Target, a putative pterin-4-alpha-carbinolamine dehydratase from Chlorobiales: MKTPLLSDSEIQQQLASLNGWTINGTVLEKKFSFVYKQGEPSPFMRGLFLVERIASLAEAADHHPDITLTYPAVTVQLTTHDSGGLTEKDFALAKRIDLIG

Starting binder, a nanobody: QVQLQESGGGLVQAGGSLRLSCAASGSISRMLSVGWYRQAPGKLRELVAAIGFFGLTIYADSVKGRFTISRDNAKNTVYLQMNSLKAEDTAVYYCNAREVTVDTDIDYWGQGTQVTVSS

In silico complex, binder last:
């Protein structure tokens, strides 16, 4: 059973409720940037800890993004492969990620 | 609702050790993270150490190699072993747990325990 695709208007409505996400084709994407600050863990480690938190949310949702970790950044990419595009699952998880990002 | 209670603070000489405990009134195994922050007079609260849901640990640079965070999910308790203490470690230490529900992000905080390191 496949999750229904969102229409273009539904996508724009859902996107308006998010912070800093963009649509790139069939992918919902956000980049989190980290700047070195004295006394704090390194940007890489702060990014890795964010990845760990996102993985926890993704596992609970049974919906998993592609995540790229680099020294200064974490990029999160969401799509629903079985449906061939963006669904409620992508936006629901993005909303939760915004709460922790 | 989870309540957090710190213990184990006190006065210690530089070079000494303390072990802080944080007892939770509910399950900590479901938290996104649990950890310790500290605040010295006139300074902002800063992260000391945290453990994520899957066990990843993160430490402030100033405590790496000296402090070790751990947890016991069966006892709903978080620990901070503090070795080689320095005067700069003097602060109120707060236990924190972070939970995300469907629509909200919730931080739980303890009341804090004072750690004083005498030179």
């Amino acid at each position: 059973m496949k999750t229904p695709l969102l229409s273009d208007s539904e996508i724009q409505q859902q996107l308006a409720s998010l912070n800093g996400w963009t649509i790139n084709g069939t992918v919902l994407e956000k980049k989190f940037s980290f700047v070195y600050k004295q006394g704090e863990p390194s940007p890489f480690m702060r990014g890795l800890f964010l990845v760990e938190r996102i993985a926890s949310l993704a596992e609970a949702a049974d919906h998993h993004p592609d995540i790229t970790l680099t020294y200064p950044a974490v990029t999160v990419q969401l799509t629903t492969h079985d449906s061939g595009g963006l669904t409620e699952k992508d936006f629901a998880l993005a909303k939760r990620i915004d709460l922790i990002g | 609702q989870v309540q957090l209670q710190e213990s184990g603070g006190g006065l210690v000489q530089a070079g000494g050790s303390l072990r802080l405990s944080c007892a939770a009134s509910g399950s900590i195994s479901r938290m996104l993270s649990v950890g310790w922050y500290r605040q010295a007079p006139g300074k902002l609260r800063e992260l000391v150490a945290a453990i994520g849901f899957f066990g990843l640990t993160i430490y402030a640079d100033s405590v790496k190699g000296r402090f070790t965070i751990s947890r016991d999910n069966a006892k709903n308790t978080v620990y901070l072993q503090m070795n080689s203490l320095k005067a700069e470690d003097t602060a109120v230490y707060y236990c924190n747990a972070r939970e995300v529900t469907v629509d909200t992000d919730i931080d739980y905080w303890g009341q804090g325990t004072q750690v004083t390191v005498s030179s």

The site is mostly helical. One stretch of the target presents the hydrophobic M45, L48, F49, A55 and L57 alongside R46, E52, R53 and S56. Another presents R96, L99 and I100, and a loop adds G39, E40 and P41. The binder's CDR2 lies along the first stretch, with backbone hydrogen bonds to target E52. Its CDR3 meets the second, and CDR1 touches both.

Numbering runs sequentially along each chain rather than by an antibody scheme. All mutations are in the binder, and the parent sequence is the best design so far. Every structure and binding effect here is computed, not measured.

If L56→Y and Y59→L are introduced into CDR2, binding is predicted to weaken sharply. Binder L56 normally nestles against target L48, F49 and E52, while binder Y59 only grazes target P41. The variant cannot be placed reliably on the target, so its contacts are unknown and the two mutations cannot be separated.

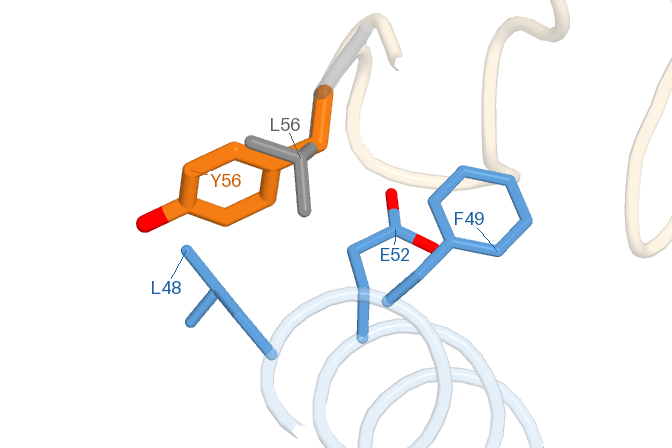
L56→Y near target L48, F49 and E52, with the variant laid onto the parent's pose, the old side chain in gray, the new one in orange and the target's residues in blue. Throughout, dashed lines are the polar contacts of just the one model drawn; a bond that most other predictions lack is treated as absent in the text.

The L56→I mutation leaves predicted affinity about where it was. Isoleucine keeps target L48 and E52 but loses F49, and binder V100 picks up target L99. An aliphatic side chain of the same size appears to serve despite its different branching. The parent sequence stays.

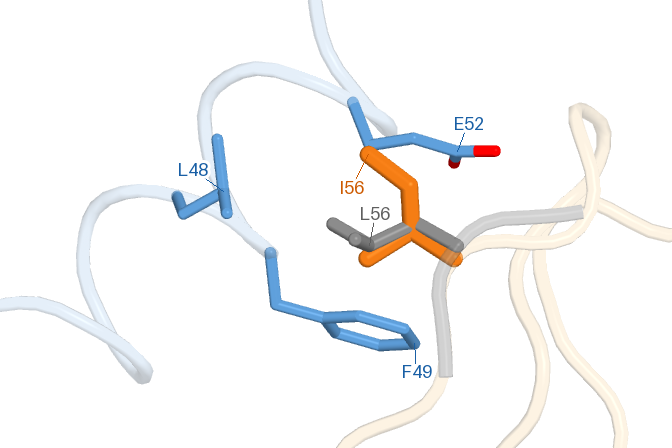
L56→I with target L48, F49 and E52.

The modelled binding of the I51→W, R98→F variant falls far short of the parent sequence. Binder I51, in CDR2, hardly reaches target F49. Binder R98, in CDR3, hydrogen-bonds to the backbone of target L99 but sits close to the like charge of target R53. No dependable pose emerges. A tryptophan at a largely non-contacting position could disturb the nanobody itself, but either mutation might be responsible.

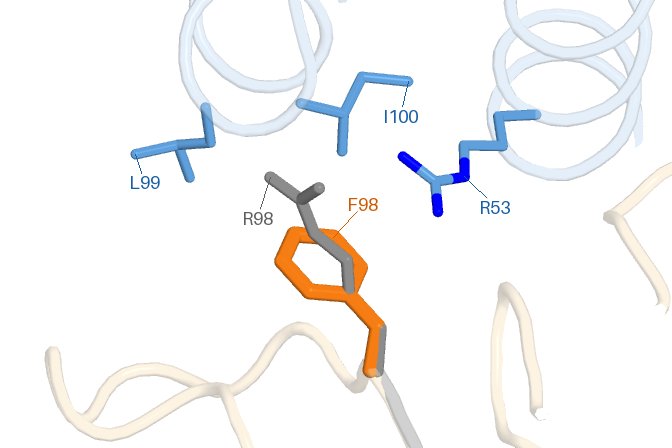
R98→F near target R53, L99 and I100, with the variant laid onto the parent's pose.

The F54→L variant looks, in prediction, like a much worse binder than the parent sequence. Binder F54, in CDR2, lays its ring over target E52, A55 and S56 and makes a backbone hydrogen bond to E52. With leucine, the complex has no trustworthy structure. Losing the ring's broad surface may matter in this background, though there are no new contacts to confirm it.

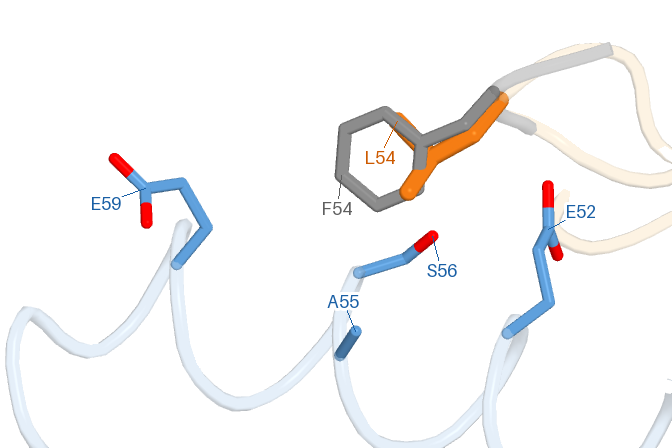
F54→L with target E52, A55, S56 and E59.

With L56→Y alone, binding is expected to drop steeply. Again the binder finds no well-defined position, so this mutation is enough to account for the earlier result with Y59→L. The space beside target L48, F49 and E52 accepts leucine or isoleucine and is probably a poor fit for a longer ring with a polar tip.

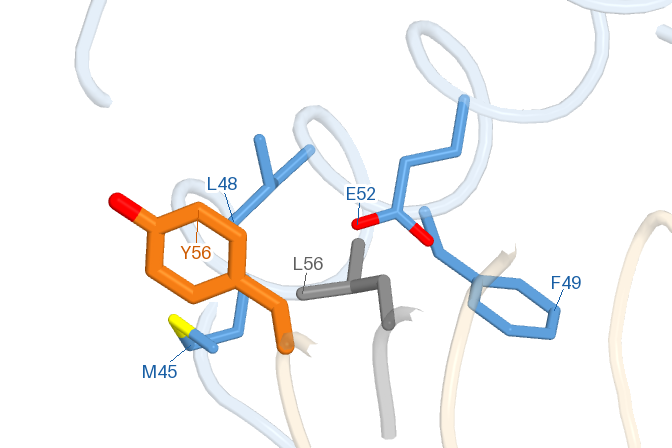
L56→Y with target M45, L48, F49 and E52.

The F54→P and R98→N mutations together severely compromise predicted affinity, and the pose becomes uncertain. Proline removes the ring that covered target A55 and S56, and it lacks the amide hydrogen a backbone needs to donate a bond to a group like target E52. Asparagine removes the charge near target R53 but has much less reach than arginine. Neither effect is isolated.

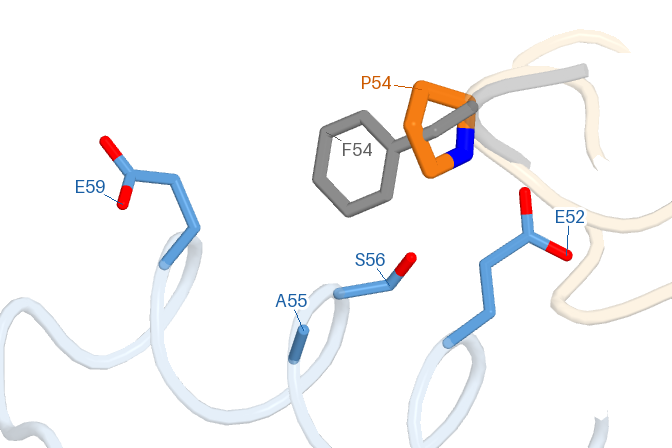
F54→P with target E52, A55, S56 and E59.

The predicted binding of the F53→K, F54→L, I58→L variant outperforms the parent sequence. All three positions are in CDR2. Binder K53 keeps the backbone bond to target E52 and the contact with S56. Binder L54 holds on to target E52 but gives up A55 and S56. Binder L58 still covers target P41, M45 and F49 while releasing R46, and binder V100 gains target L99.

These contacts do not explain the gain, and no single mutation can be credited. F54→L was very costly alone, so its effect evidently depends on its neighbors. All three mutations are carried into the new parent sequence.

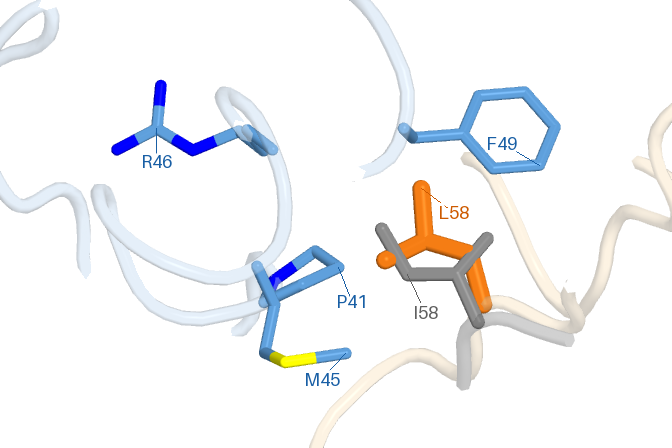
I58→L with target P41, M45, R46 and F49.

The K53→H, L58→F variant is modelled as a far worse binder than the parent sequence. Binder H53 keeps the backbone bond to target E52, touches R53 and hydrogen-bonds to S56, but binder F58 retains only target M45, losing P41 and F49. The pose shifts, and binder L32 in CDR1 leaves target R53, L57 and I100 for F49 and L50. A ring at 58 may be too bulky to seat where leucine did, although the histidine could also drive the movement.

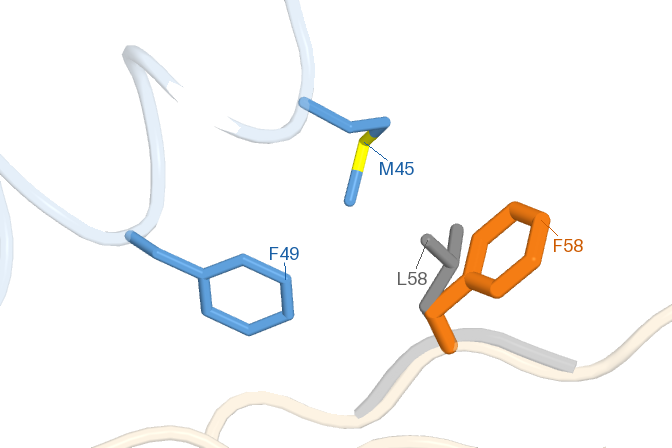
L58→F with target M45 and F49, the old binder laid onto the new pose.

Introducing L56→A and Y59→R is predicted to weaken binding. Alanine reaches only target E52, leaving L48 and F49 behind, while binder R59 is as peripheral to target P41 as the tyrosine was. Binder L54 gains target A55 and S56, but the backbone bonds from binder G55 to target E52 and from binder V100 to target R96 disappear. Lost hydrophobic contact at 56 is the likelier cause, though it is not tested alone.

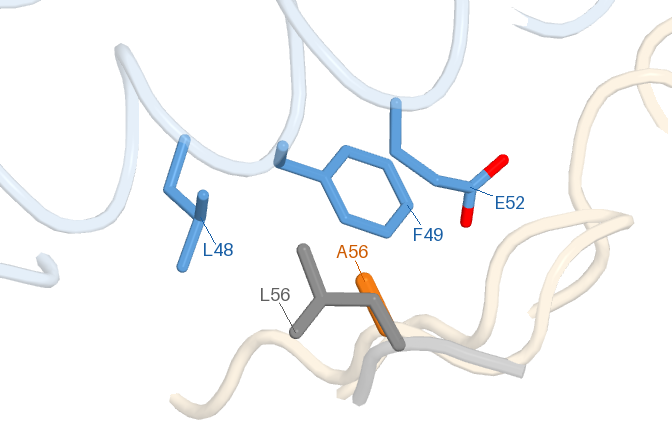
L56→A with target L48, F49 and E52.

The T57→V and R98→F mutations boost computed affinity. Binder position 57, in CDR2, goes from brushing target M45 to having no consistent contact. Binder F98 gives up arginine's bond to the target L99 backbone and rests against target R53 and I100, while binder V100 lets go of I100.

Replacing a repulsive charge with a neutral ring plausibly helps, although the valine may contribute. The result also casts suspicion on I51→W in the earlier pairing with R98→F, albeit in a different background. Both mutations join the parent sequence.

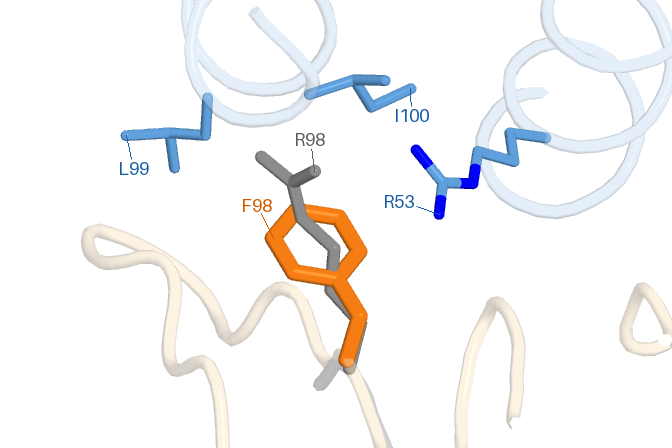
R98→F with target R53, L99 and I100.

In the model, the S33→I, L54→I, L56→Y variant's binding greatly underperforms the parent sequence. No reliable complex forms. Binder S33, in CDR1, had touched target F49 and hydrogen-bonded to R53, a bond the isoleucine side chain cannot make. Binder L54 had lain against target E52 and A55. Since L56→Y was disruptive alone, little can be concluded about either isoleucine.

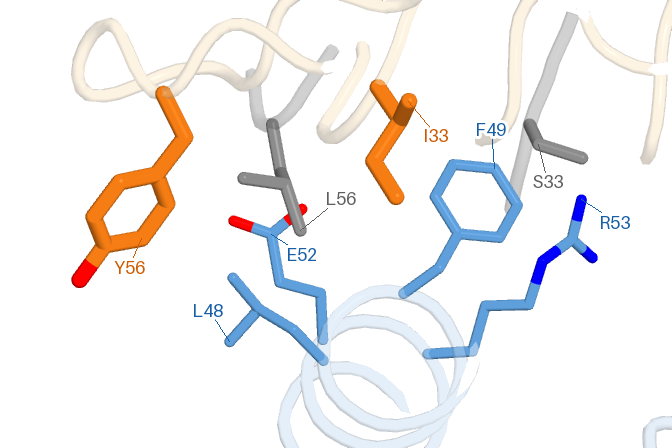
L56→Y and S33→I with target L48, F49, E52 and R53.

The F98→G, D103→G, T104→S variant looks like a worse binder than the parent sequence in prediction. Glycine at 98 abandons target R53 and I100, while the other two CDR3 positions stay at the fringe of target L99. Binder V100 regains target I100 but loses L57 and its backbone bond to R96, and binder S33 loses its bond to target R53. Removing the charge at 98 may not be enough without a side chain to fill the space, though the added glycines could also loosen the loop.

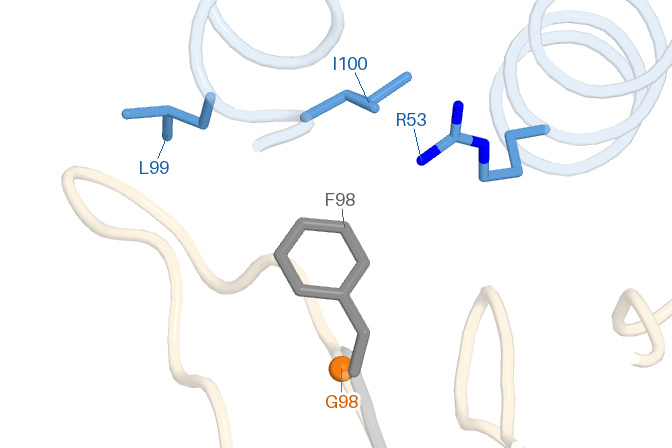
F98→G with target R53, L99 and I100.

If A50→W and L54→H are introduced, binding is expected to be much weaker. The variant has no credible pose. Binder A50, in CDR2, sits directly against target F49, where tryptophan probably lacks room. Histidine also puts a polar ring where leucine met target E52 and A55, so the cause remains open.

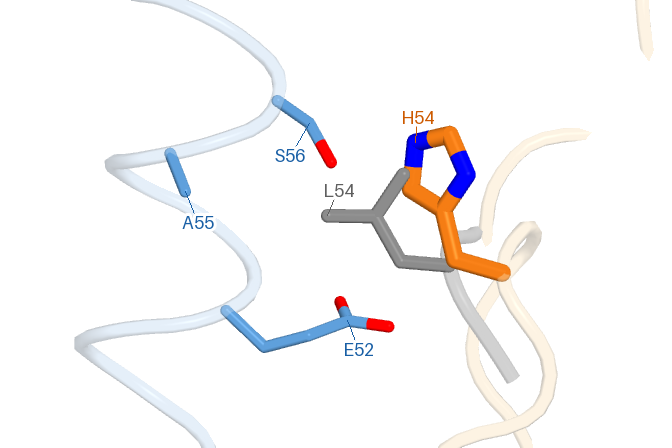
L54→H near target E52, A55 and S56, with the variant laid onto the parent's pose.

The F98→H mutation raises predicted affinity. Histidine keeps the contact with target I100 but no longer leans on R53, and binder S33 loses its hydrogen bond to that arginine. The gain belongs to this mutation, yet the contacts do not explain it. A smaller, polar, mostly uncharged ring may suit the boundary between an arginine and a hydrophobic surface. H98 is carried forward.

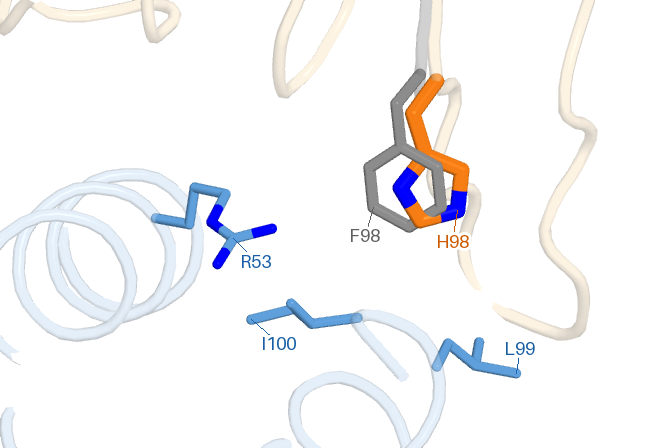
F98→H with target R53, L99 and I100.

The computed binding of the L56→I, T101→R variant parallels the parent sequence, which is retained. Binder I56 again keeps target L48 and E52 without F49, now adding a backbone bond to E52. In CDR3, binder R101 loses threonine's backbone bond to target R96 and only skims R96 and L99. Either the changes offset each other or neither matters much.

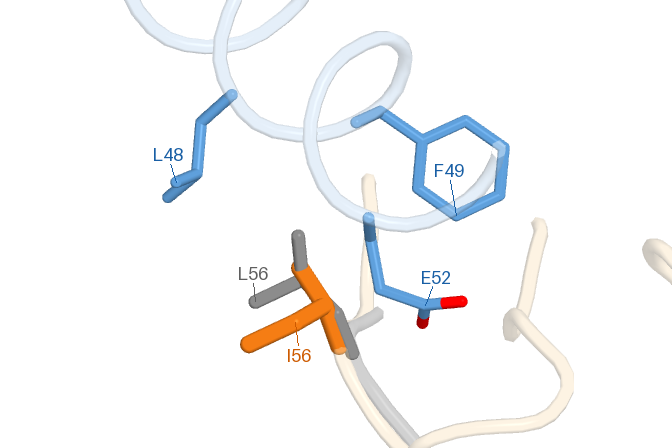
L56→I with target L48, F49 and E52.

The L56→I, T101→R, V102→G variant is predicted to be neither a better nor a worse binder than the parent sequence. Binder I56 behaves as before and R101 has no lasting contact. Binder G102, replacing a valine at the interface edge, takes over backbone bonding to target R96, and binder D103 forms a salt bridge with it. Meanwhile binder L54 loses target S56, binder G55 its bond to target E52, and binder V100 target L99. The new salt bridge brings no net benefit, and the parent sequence stays.

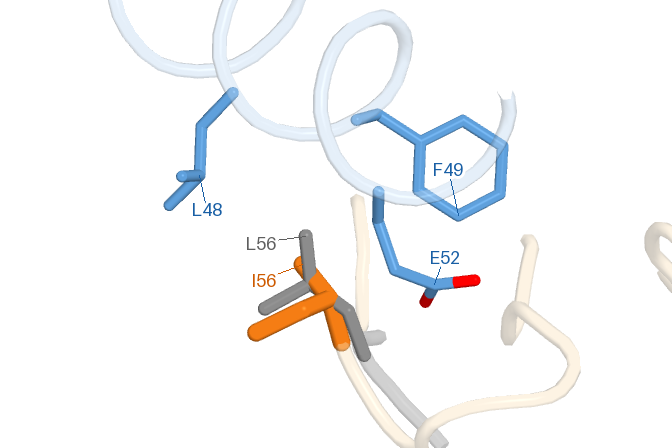
L56→I with target L48, F49 and E52.

With A50→G and V102→I in the binder, the model expects binding to weaken. Glycine leaves only a faint contact with target F49, while position 102 remains marginal, near target R96. The missing methyl group against F49 is the more evident loss, although the mutations are not separated.

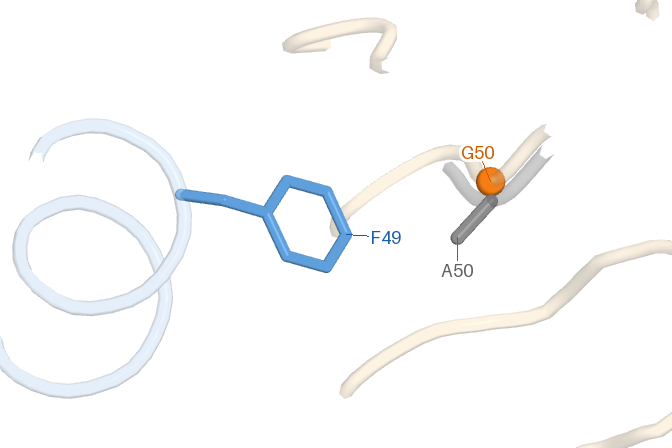
A50→G with target F49.

The L56→I and V102→G mutations spare predicted affinity without improving it, so neither is kept. Here binder I56 reaches target L48, F49 and E52 and makes a backbone bond to E52. The backbone bond to target R96 passes from binder T101 to G102, suggesting that this end of CDR3 has interchangeable ways to engage it.

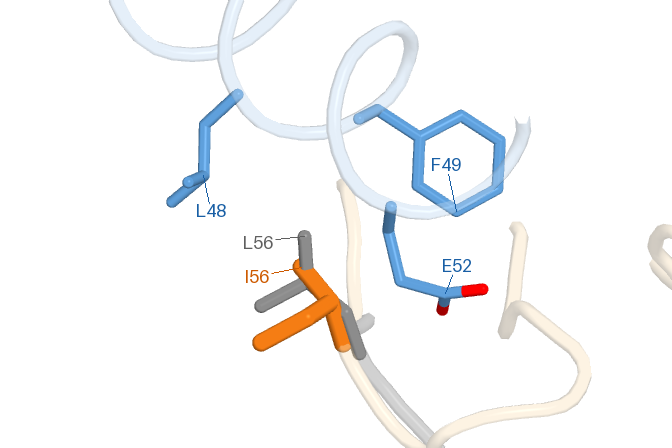
L56→I with target L48, F49 and E52.

The best design overall carries F53→K, F54→L, T57→V, I58→L and R98→H: QVQLQESGGGLVQAGGSLRLSCAASGSISRMLSVGWYRQAPGKLRELVAAIGKLGLVLYADSVKGRFTISRDNAKNTVYLQMNSLKAEDTAVYYCNAHEVTVDTDIDYWGQGTQVTVSS

It is predicted to bind far better than the starting nanobody, with a confidently modelled interface. The binder's framework also takes part, with L47 against target P41 and a backbone hydrogen bond between D61 and target G39.

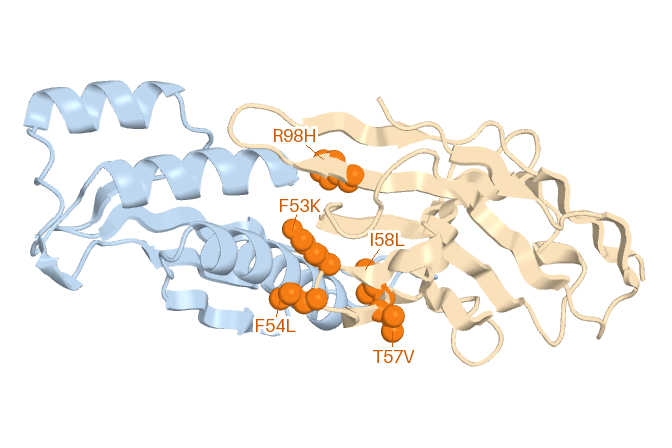
The whole final complex, with the target in pale blue, the binder in pale orange and the side chains that differ from the start as orange spheres.

The predictions favor a close, mostly aliphatic fit around target F49: alanine at binder 50, leucine or isoleucine at 56, and leucine at 58 reaching toward target P41 and M45. They favor a CDR2 backbone at 53 to 55 that hydrogen-bonds to target E52, with K53, L54 and L58 adopted as a set. Binder L32 stays against target R53, L57 and I100 in the best design. At binder 98, a neutral ring beside target I100 is preferred, histidine over phenylalanine, while the CDR3 backbone engages target R96 with some freedom at 101 and 102.

The clearest things to avoid are tyrosine at binder 56 and F54→L on its own in the starting background. On evidence from combined mutations, the predictions also disfavor large rings at binder 50, 51 and 58, proline or histidine at 54, stripping back the side chains at 50, 56 or 98, and a positive charge at 98 facing target R53.